The binder covers a surface of a DUF995 domain-containing protein from Alphaproteobacteria that is formed mostly by loops. One loop offers a run of nonpolar side chains, another a phenylalanine and a threonine, and a third an arginine and a glutamine, with a valine on the adjoining strand.

Target sequence: MISALAIALALAVQTPTAADLAPVFGNTLLSTYPDGRTAKAWLTPDGRFTGQGRQGVRNGGTWRVRDGKLCFSLRRPIIVPGAYCTPIVRGGIGTRWTATAFTGETITVELVAGR

Starting binder, an 81-residue minibinder: MSEKVRKQYEELDRILKSGNKGKLPSLFLDVIADIAKADEIIKRNPGSESPKVRESRKLYKESLALHDILFEEVKKAVEEQ

Structure prediction before any mutation:
């Protein structure tokens, strides 16, 4: 059992804010799906994003940080109800993590230099 | 009705009857992508009556109808969480 002190320290250290997204601005969040298809997202500091889905369709909407997670609301080409949230992983270019895509699929996300 | 859209309605029916609403997001995104791709074909070929463009107009209309249904089902599923 993890001690109460270890849990409290992990929660305090692991509560990311929007400031932790600074390395993302100007760069690309690249998602790779199990079948090898990719999607891209480009975030701006004003809470907007643009992207390209795994089927090549351009999309966009808004993002915000909620409960320490990066949450997306897709608005273009068509509004999708709800928000999709993923962990915020601190680090610079080359940082990789896994997440659950909106489709329920496990994807690999990487912060890649440039647009 | 286009064969693709007919199969998508069948998939929606299976999802709703099974209660396995976790499959709604993938179907919804596929339909949105179909709308976007059909719209691009139509816009890039104004006035065309080619078989491809006529099929795209048909698919666009049918996919919009299915989208309206899926939007409400996805919204309900999100609200239940």

Helix 2 of the binder runs across the site, from the target's Phe102 and Thr103, past Arg54 and Gln55, to Val57. Helices 2 and 3 both meet the target's nonpolar loop, which spans Pro77 to Pro81. Every structure and outcome here is an in silico prediction, not a measurement. Mutations always refer to the binder, and each variant is compared with the running best, initially the starting design.

## Variant 1: L29Y, I32V

The L29Y/I32V variant is predicted to be the weaker binder. In helix 2 of the starting design, Leu29 rests against the target's Phe102, and Ile32 against its Pro77 and Ile78. Tyrosine adds bulk and a hydroxyl, while valine removes a carbon. Either could disturb the fit, but the variant cannot be placed reliably on the target, so its contacts are unknown.

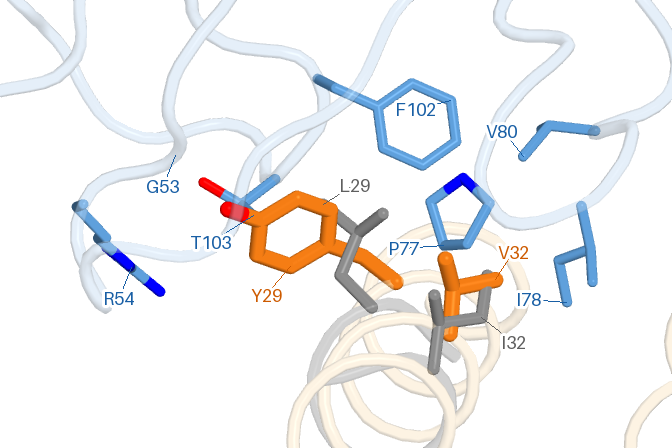
L29Y and I32V, with old side chains in gray, new ones in orange and target residues, including Pro77, Ile78 and Phe102, in blue. Each close-up shows one of several predicted models, with close polar atoms joined by dashes; the description keeps to bonds found in a majority of the models.

## Variant 2: F28Y, I35L

Introduced together, F28Y and I35L impair predicted binding. Both positions face the target's nonpolar loop from helix 2, Phe28 meeting Val80 and Pro81, and Ile35 meeting Ile78. An added hydroxyl or a shifted branch point can matter in a close fit, though no dependable model of the complex shows whether either does here.

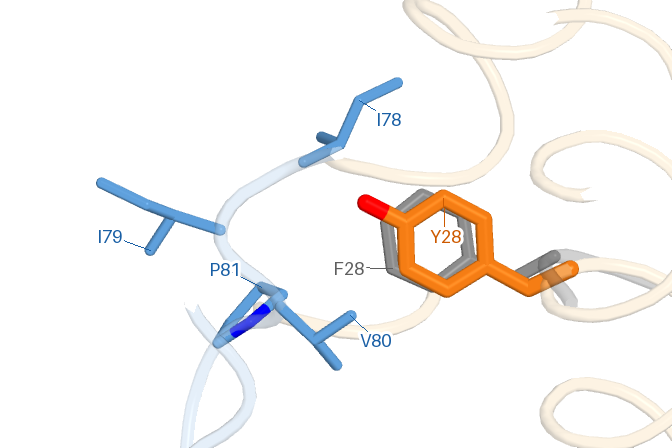
F28Y beside the target's Ile78, Ile79, Val80 and Pro81.

## Variant 3: F28D, K75E

For F28D with K75E, computed binding is lower. Aspartate puts a charge where a ring covered the target's Val80 and Pro81, and glutamate reverses the charge of Lys75, which leans on Pro81 from helix 3. The bound arrangement is uncertain, but these nonpolar target residues plausibly make poor neighbors for carboxylates.

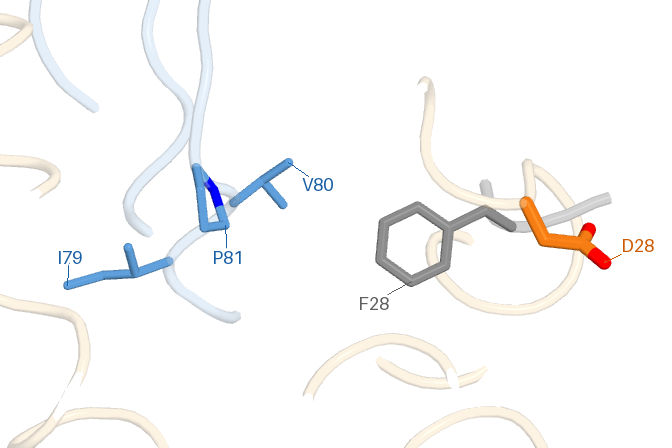
F28D beside the target's Ile79, Val80 and Pro81.

## Variant 4: L29Y, A33S

Under L29Y and A33S, predicted affinity goes down. Ala33 in helix 2 lies against the target's Gln55; serine is similarly small but more polar and less suited to a helix. Again no reliable complex emerges. Tyr29 has now appeared in two setbacks, which casts suspicion on it without isolating it.

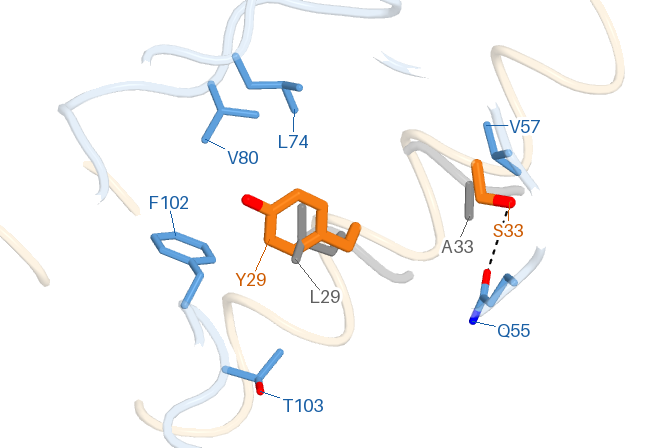
L29Y and A33S near the target's Gln55, Val57 and Phe102.

## Variant 5: L29W, D30W

L29W with D30W weakens modelled binding. Asp30 in helix 2 forms a salt bridge with the target's Arg54 and a hydrogen bond with its Gln55. Tryptophan cannot reproduce that carboxylate chemistry, and two adjacent indoles may crowd the interface. Their actual placement is unresolved.

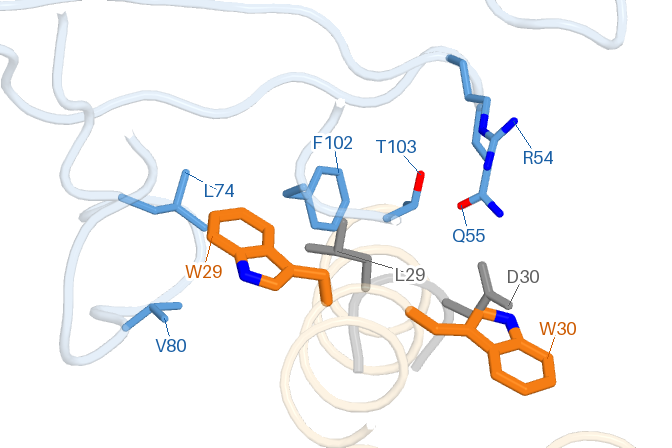
L29W and D30W near the target's Arg54, Gln55 and Phe102.

## Variant 6: I32V, F71V

One would expect the I32V/F71V variant to bind more weakly than the running best. Both mutations shrink side chains that grip the target's nonpolar loop: Ile32 at Pro77 and Ile78, and Phe71, from helix 3, at Pro81. Reduced coverage of the loop is a reasonable inference, although there is no trustworthy structure to confirm it.

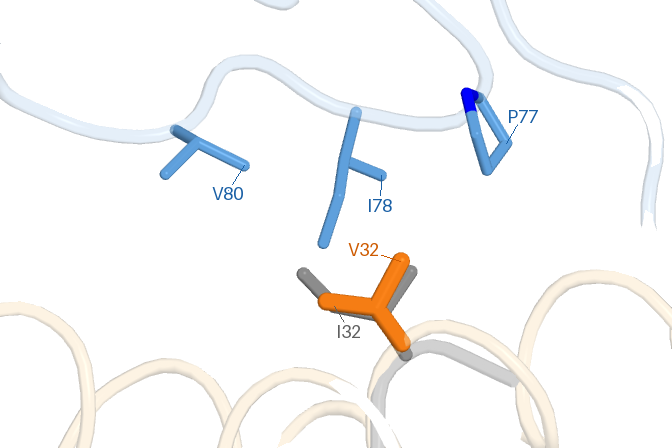
I32V beside the target's Pro77, Ile78 and Val80.

## Variant 7: S26H, A36I

The S26H/A36I variant is modelled as the weaker binder. These small helix 2 residues sit near opposite ends of the site, Ser26 against the target's Thr103 and Ala36 against its Val57. A branched isoleucine may not fit where a methyl group already reaches the target, but the binding mode is unclear and histidine could also contribute.

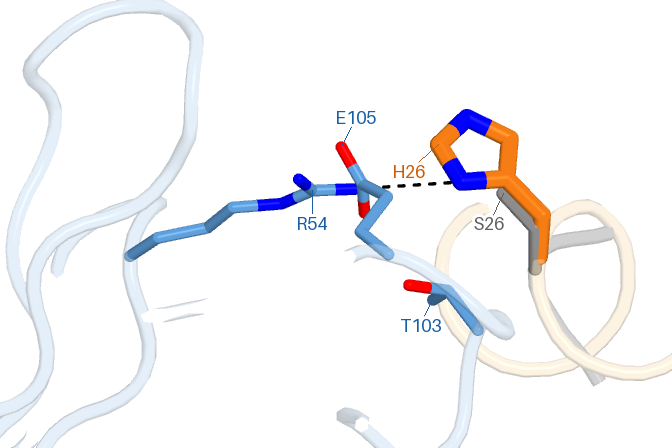
S26H near the target's Arg54, Thr103 and Glu105.

## Variant 8: S26G, F28V, L29Q

S26G, F28V and L29Q together impair computed binding. They remove the side chain at the target's Thr103, shrink the one at Val80 and Pro81, and make the one at Phe102 polar. Glycine also tends to loosen helices. With no convincing placement on the target, these possible costs cannot be separated.

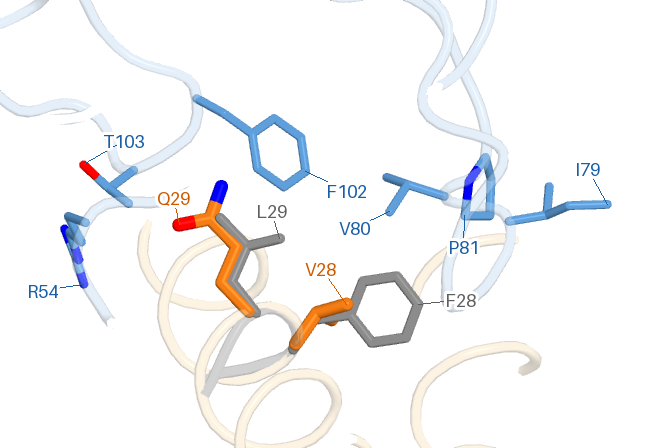
F28V and L29Q, laid onto the earlier design's pose, near the target's Val80, Pro81 and Phe102.

## Variant 9: L29M, I35E

For L29M with I35E, predicted binding is lower. Methionine keeps position 29 nonpolar, whereas glutamate brings a charge to the position that touched the target's Ile78. That mismatch is the more obvious suspect, though the complex is too uncertain to interpret. The starting design remains the running best.

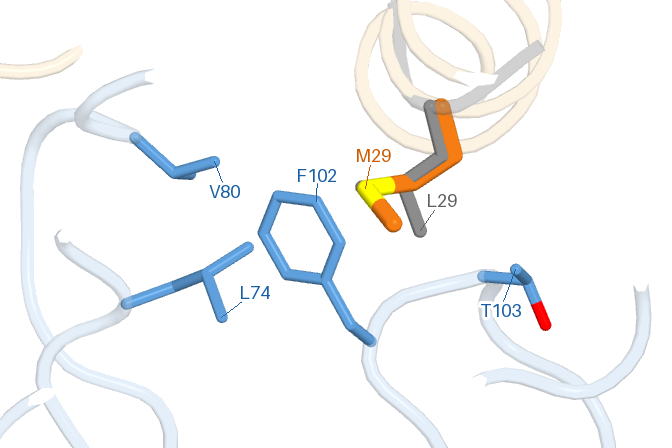
L29M, laid onto the earlier design's pose, near the target's Leu74, Val80 and Phe102.

## Variant 10: F71Y, V74F

Under F71Y and V74F, modelled affinity goes up. Both helix 3 positions keep their contact with the target's Pro81, and aromatic rings generally stack well against proline. Phe74 also reaches the target's Phe102, while the binder's Ala36 gains a contact with Pro77. Broader nonpolar coverage may explain the gain, though neither mutation is tested alone. Both are carried forward.

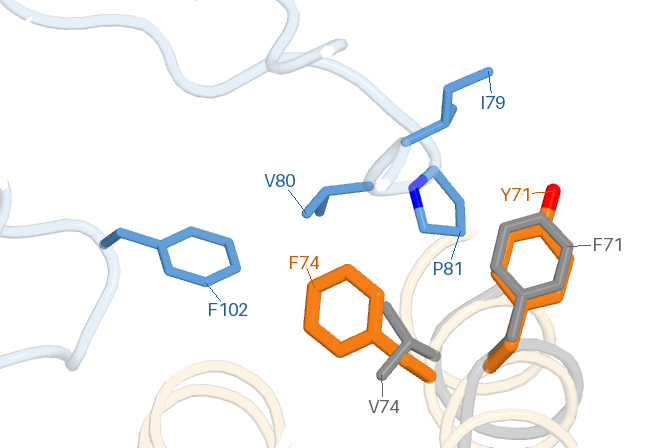
V74F and F71Y beside the target's Val80, Pro81 and Phe102.

## Variant 11: I41L, E55K, L64R

I41L, E55K and L64R together strengthen predicted binding. Binder positions 41 in helix 2 and 55 in helix 3 have no lasting target contact before or after. Arg64 in helix 3 just grazes the target's Ile78, which leucine did not reach, and the binder's Lys37 recovers a hydrogen bond to the backbone of Gln55, seen in the starting design. These small changes do not clearly explain the gain. The variant becomes the running best.

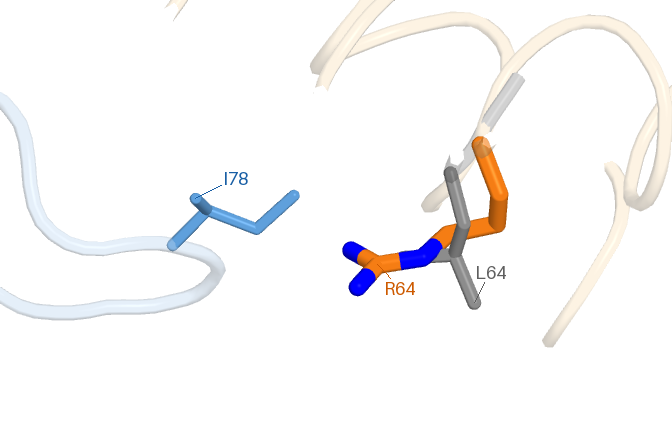
L64R near the target's Ile78.

## Variant 12: D30H, A33F

One would expect the D30H/A33F variant to bind far more weakly. Histidine gives up the negative charge facing the target's Arg54 and Gln55, and phenylalanine puts a large ring where alanine sat close against Gln55. Crowding and lost polar pairing are both plausible, but no credible complex is obtained. Both mutations are dropped.

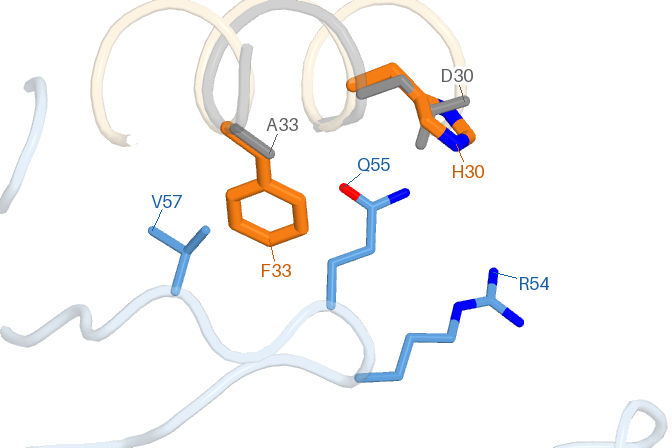
A33F and D30H near the target's Arg54, Gln55 and Val57.

## Variant 13: F28Y, L29F, I32V

The F28Y/L29F/I32V variant is predicted to be much the weaker binder. It reshapes the nonpolar face of helix 2, which meets the target's Val80, Pro81, Phe102 and Ile78, and its position on the target becomes uncertain. Tyr28 and Val32 both occurred in earlier setbacks, suggesting that shape matters here as well as hydrophobicity. The running best is unchanged.

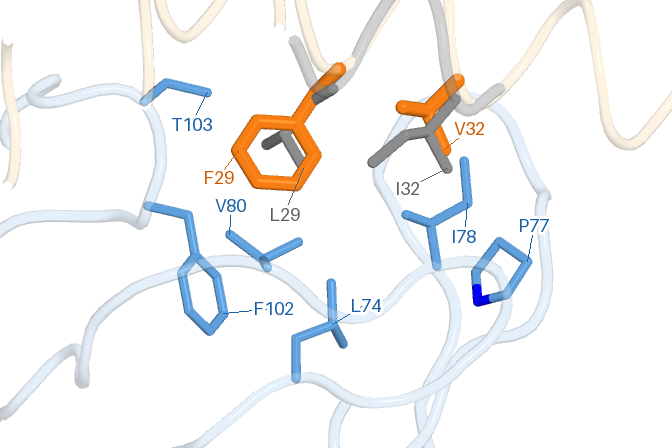
L29F and I32V near the target's Ile78, Val80 and Phe102.

## Variant 14: S26K, V53T

Introduced together, S26K and V53T improve computed binding. In the running best, Ser26 touches the target's Thr103 and hydrogen bonds to its Arg54. Lysine keeps the Thr103 contact but trades the hydrogen bond for a positive charge near that arginine, and the binder's Asp30 loses its salt bridge. Position 53 in helix 3 stays clear of the target. The contacts therefore do not explain the improvement, but they suggest that the salt bridge is dispensable. Both mutations are kept.

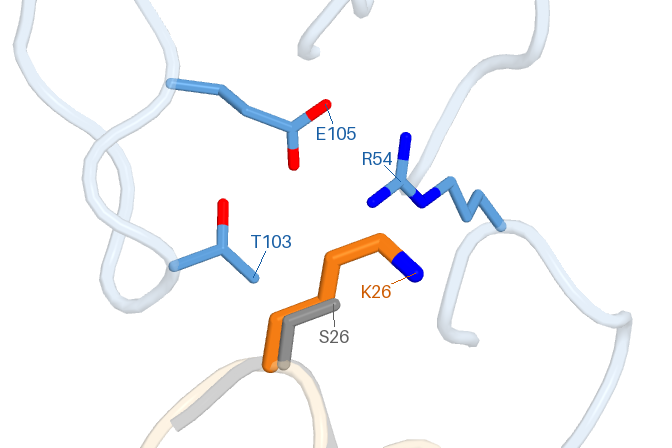
S26K near the target's Arg54, Thr103 and Glu105.

## Variant 15: P25M, R54K

For P25M with R54K, predicted binding is far lower. Pro25 in helix 2 touches the target's Phe102, and methionine extends to Val80 and Thr103 as well. Binder position 54, in helix 3, makes no persistent contact as either residue. The binder's Val78 gains the target's Pro81, but its Phe28 loses Pro81, Leu29 loses Phe102 and Phe74 loses Val80. The longer side chain may be displacing its neighbors in this setting. Neither mutation is retained.

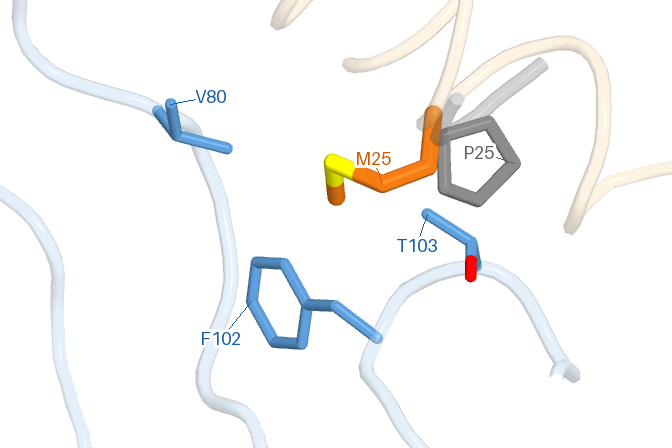
P25M beside the target's Val80, Phe102 and Thr103.

## Variant 16: P25M, K26T

Under P25M and K26T, computed affinity goes down sharply. Threonine removes the positive charge near the target's Arg54 and puts a branched side chain at Thr103, but the variant has no reliable bound structure. Met25 has now accompanied a large loss with two different partners, so it may fit poorly among the running best's side chains. This variant is also set aside.

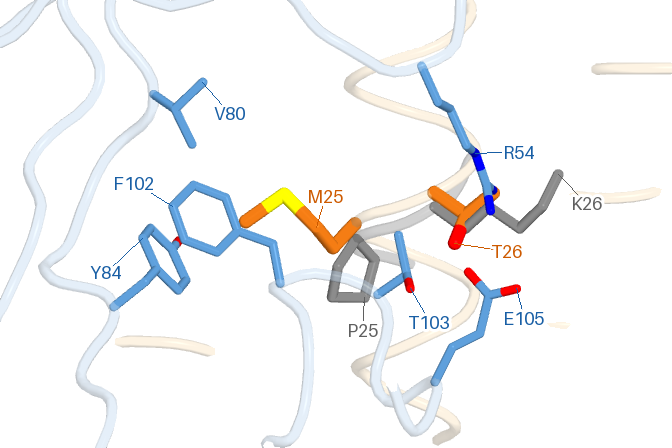
P25M and K26T near the target's Arg54, Phe102 and Thr103.

## Variant 17: P25M, F74V

P25M with F74V strengthens predicted binding. Met25 now lies against the target's Val80, Tyr84, Phe102 and Thr103. Binder position 74, back to valine, keeps Pro81 but releases Val80 and Phe102. The binder's Val78 gains Pro81, and its Lys26 comes near the like-charged Arg37 of the target.

Met25 and Phe74 both reach for Val80 and Phe102, so they probably compete for space. This would explain why Phe74 accompanies a gain alongside Pro25, whereas Met25 accompanies a gain only once Phe74 is gone. Both mutations are kept.

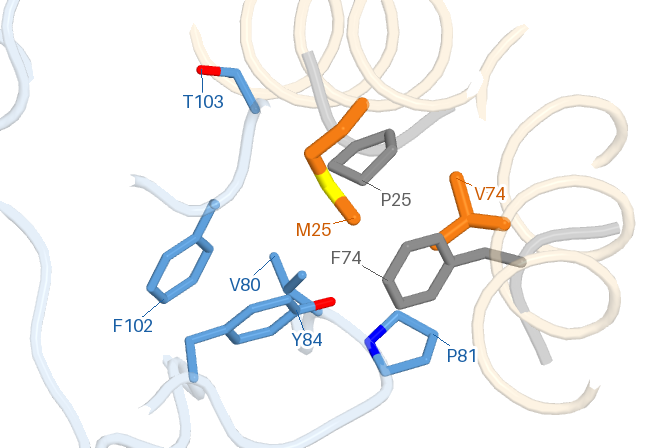
P25M and F74V beside the target's Val80, Pro81, Tyr84 and Phe102.

## The overall best

Variant 17 is the overall best, with a confidently modelled interface and predicted binding far stronger than at the start. It carries P25M, S26K, I41L, V53T, E55K, L64R and F71Y.

Final sequence: MSEKVRKQYEELDRILKSGNKGKLMKLFLDVIADIAKADELIKRNPGSESPKTRKSRKLYKESRALHDILYEEVKKAVEEQ

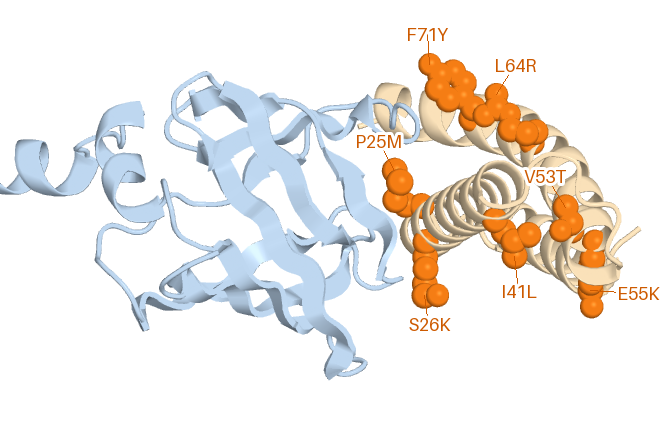
The final complex, with the target in pale blue, the binder in pale orange and side chains that differ from the start as orange spheres.

## What this target wants

The predictions favor close nonpolar coverage of the target's Pro77 to Pro81 loop. Binder residues Phe28, Ile32, Ile35 and His67 cover Pro77, Ile78 and Val80, while Phe28, an aromatic ring at 71, Val74, Lys75 and Val78 surround Pro81. The patch at the target's Val80 and Phe102 appears to suit one large side chain from either position 25 or 74, with Met25 and Val74 the preferred pair.

At the target's Gln55 and Val57, the predictions favor small alanines at binder positions 33 and 36, with hydrogen bonds from Asp30 and Lys37. A salt bridge to the target's Arg54 seems optional, and Lys26 is tolerated despite nearby arginines.

They disfavor carboxylates against the nonpolar loop, bulk at 30, 33 or 36, and Met25 combined with Phe74. Every variant altering Phe28, Leu29, Ile32 or Ile35 is predicted to bind more weakly, so these are best preserved, even though Leu29 no longer makes a steady target contact in the final model. Because all mutations came in groups, each of these preferences remains an inference.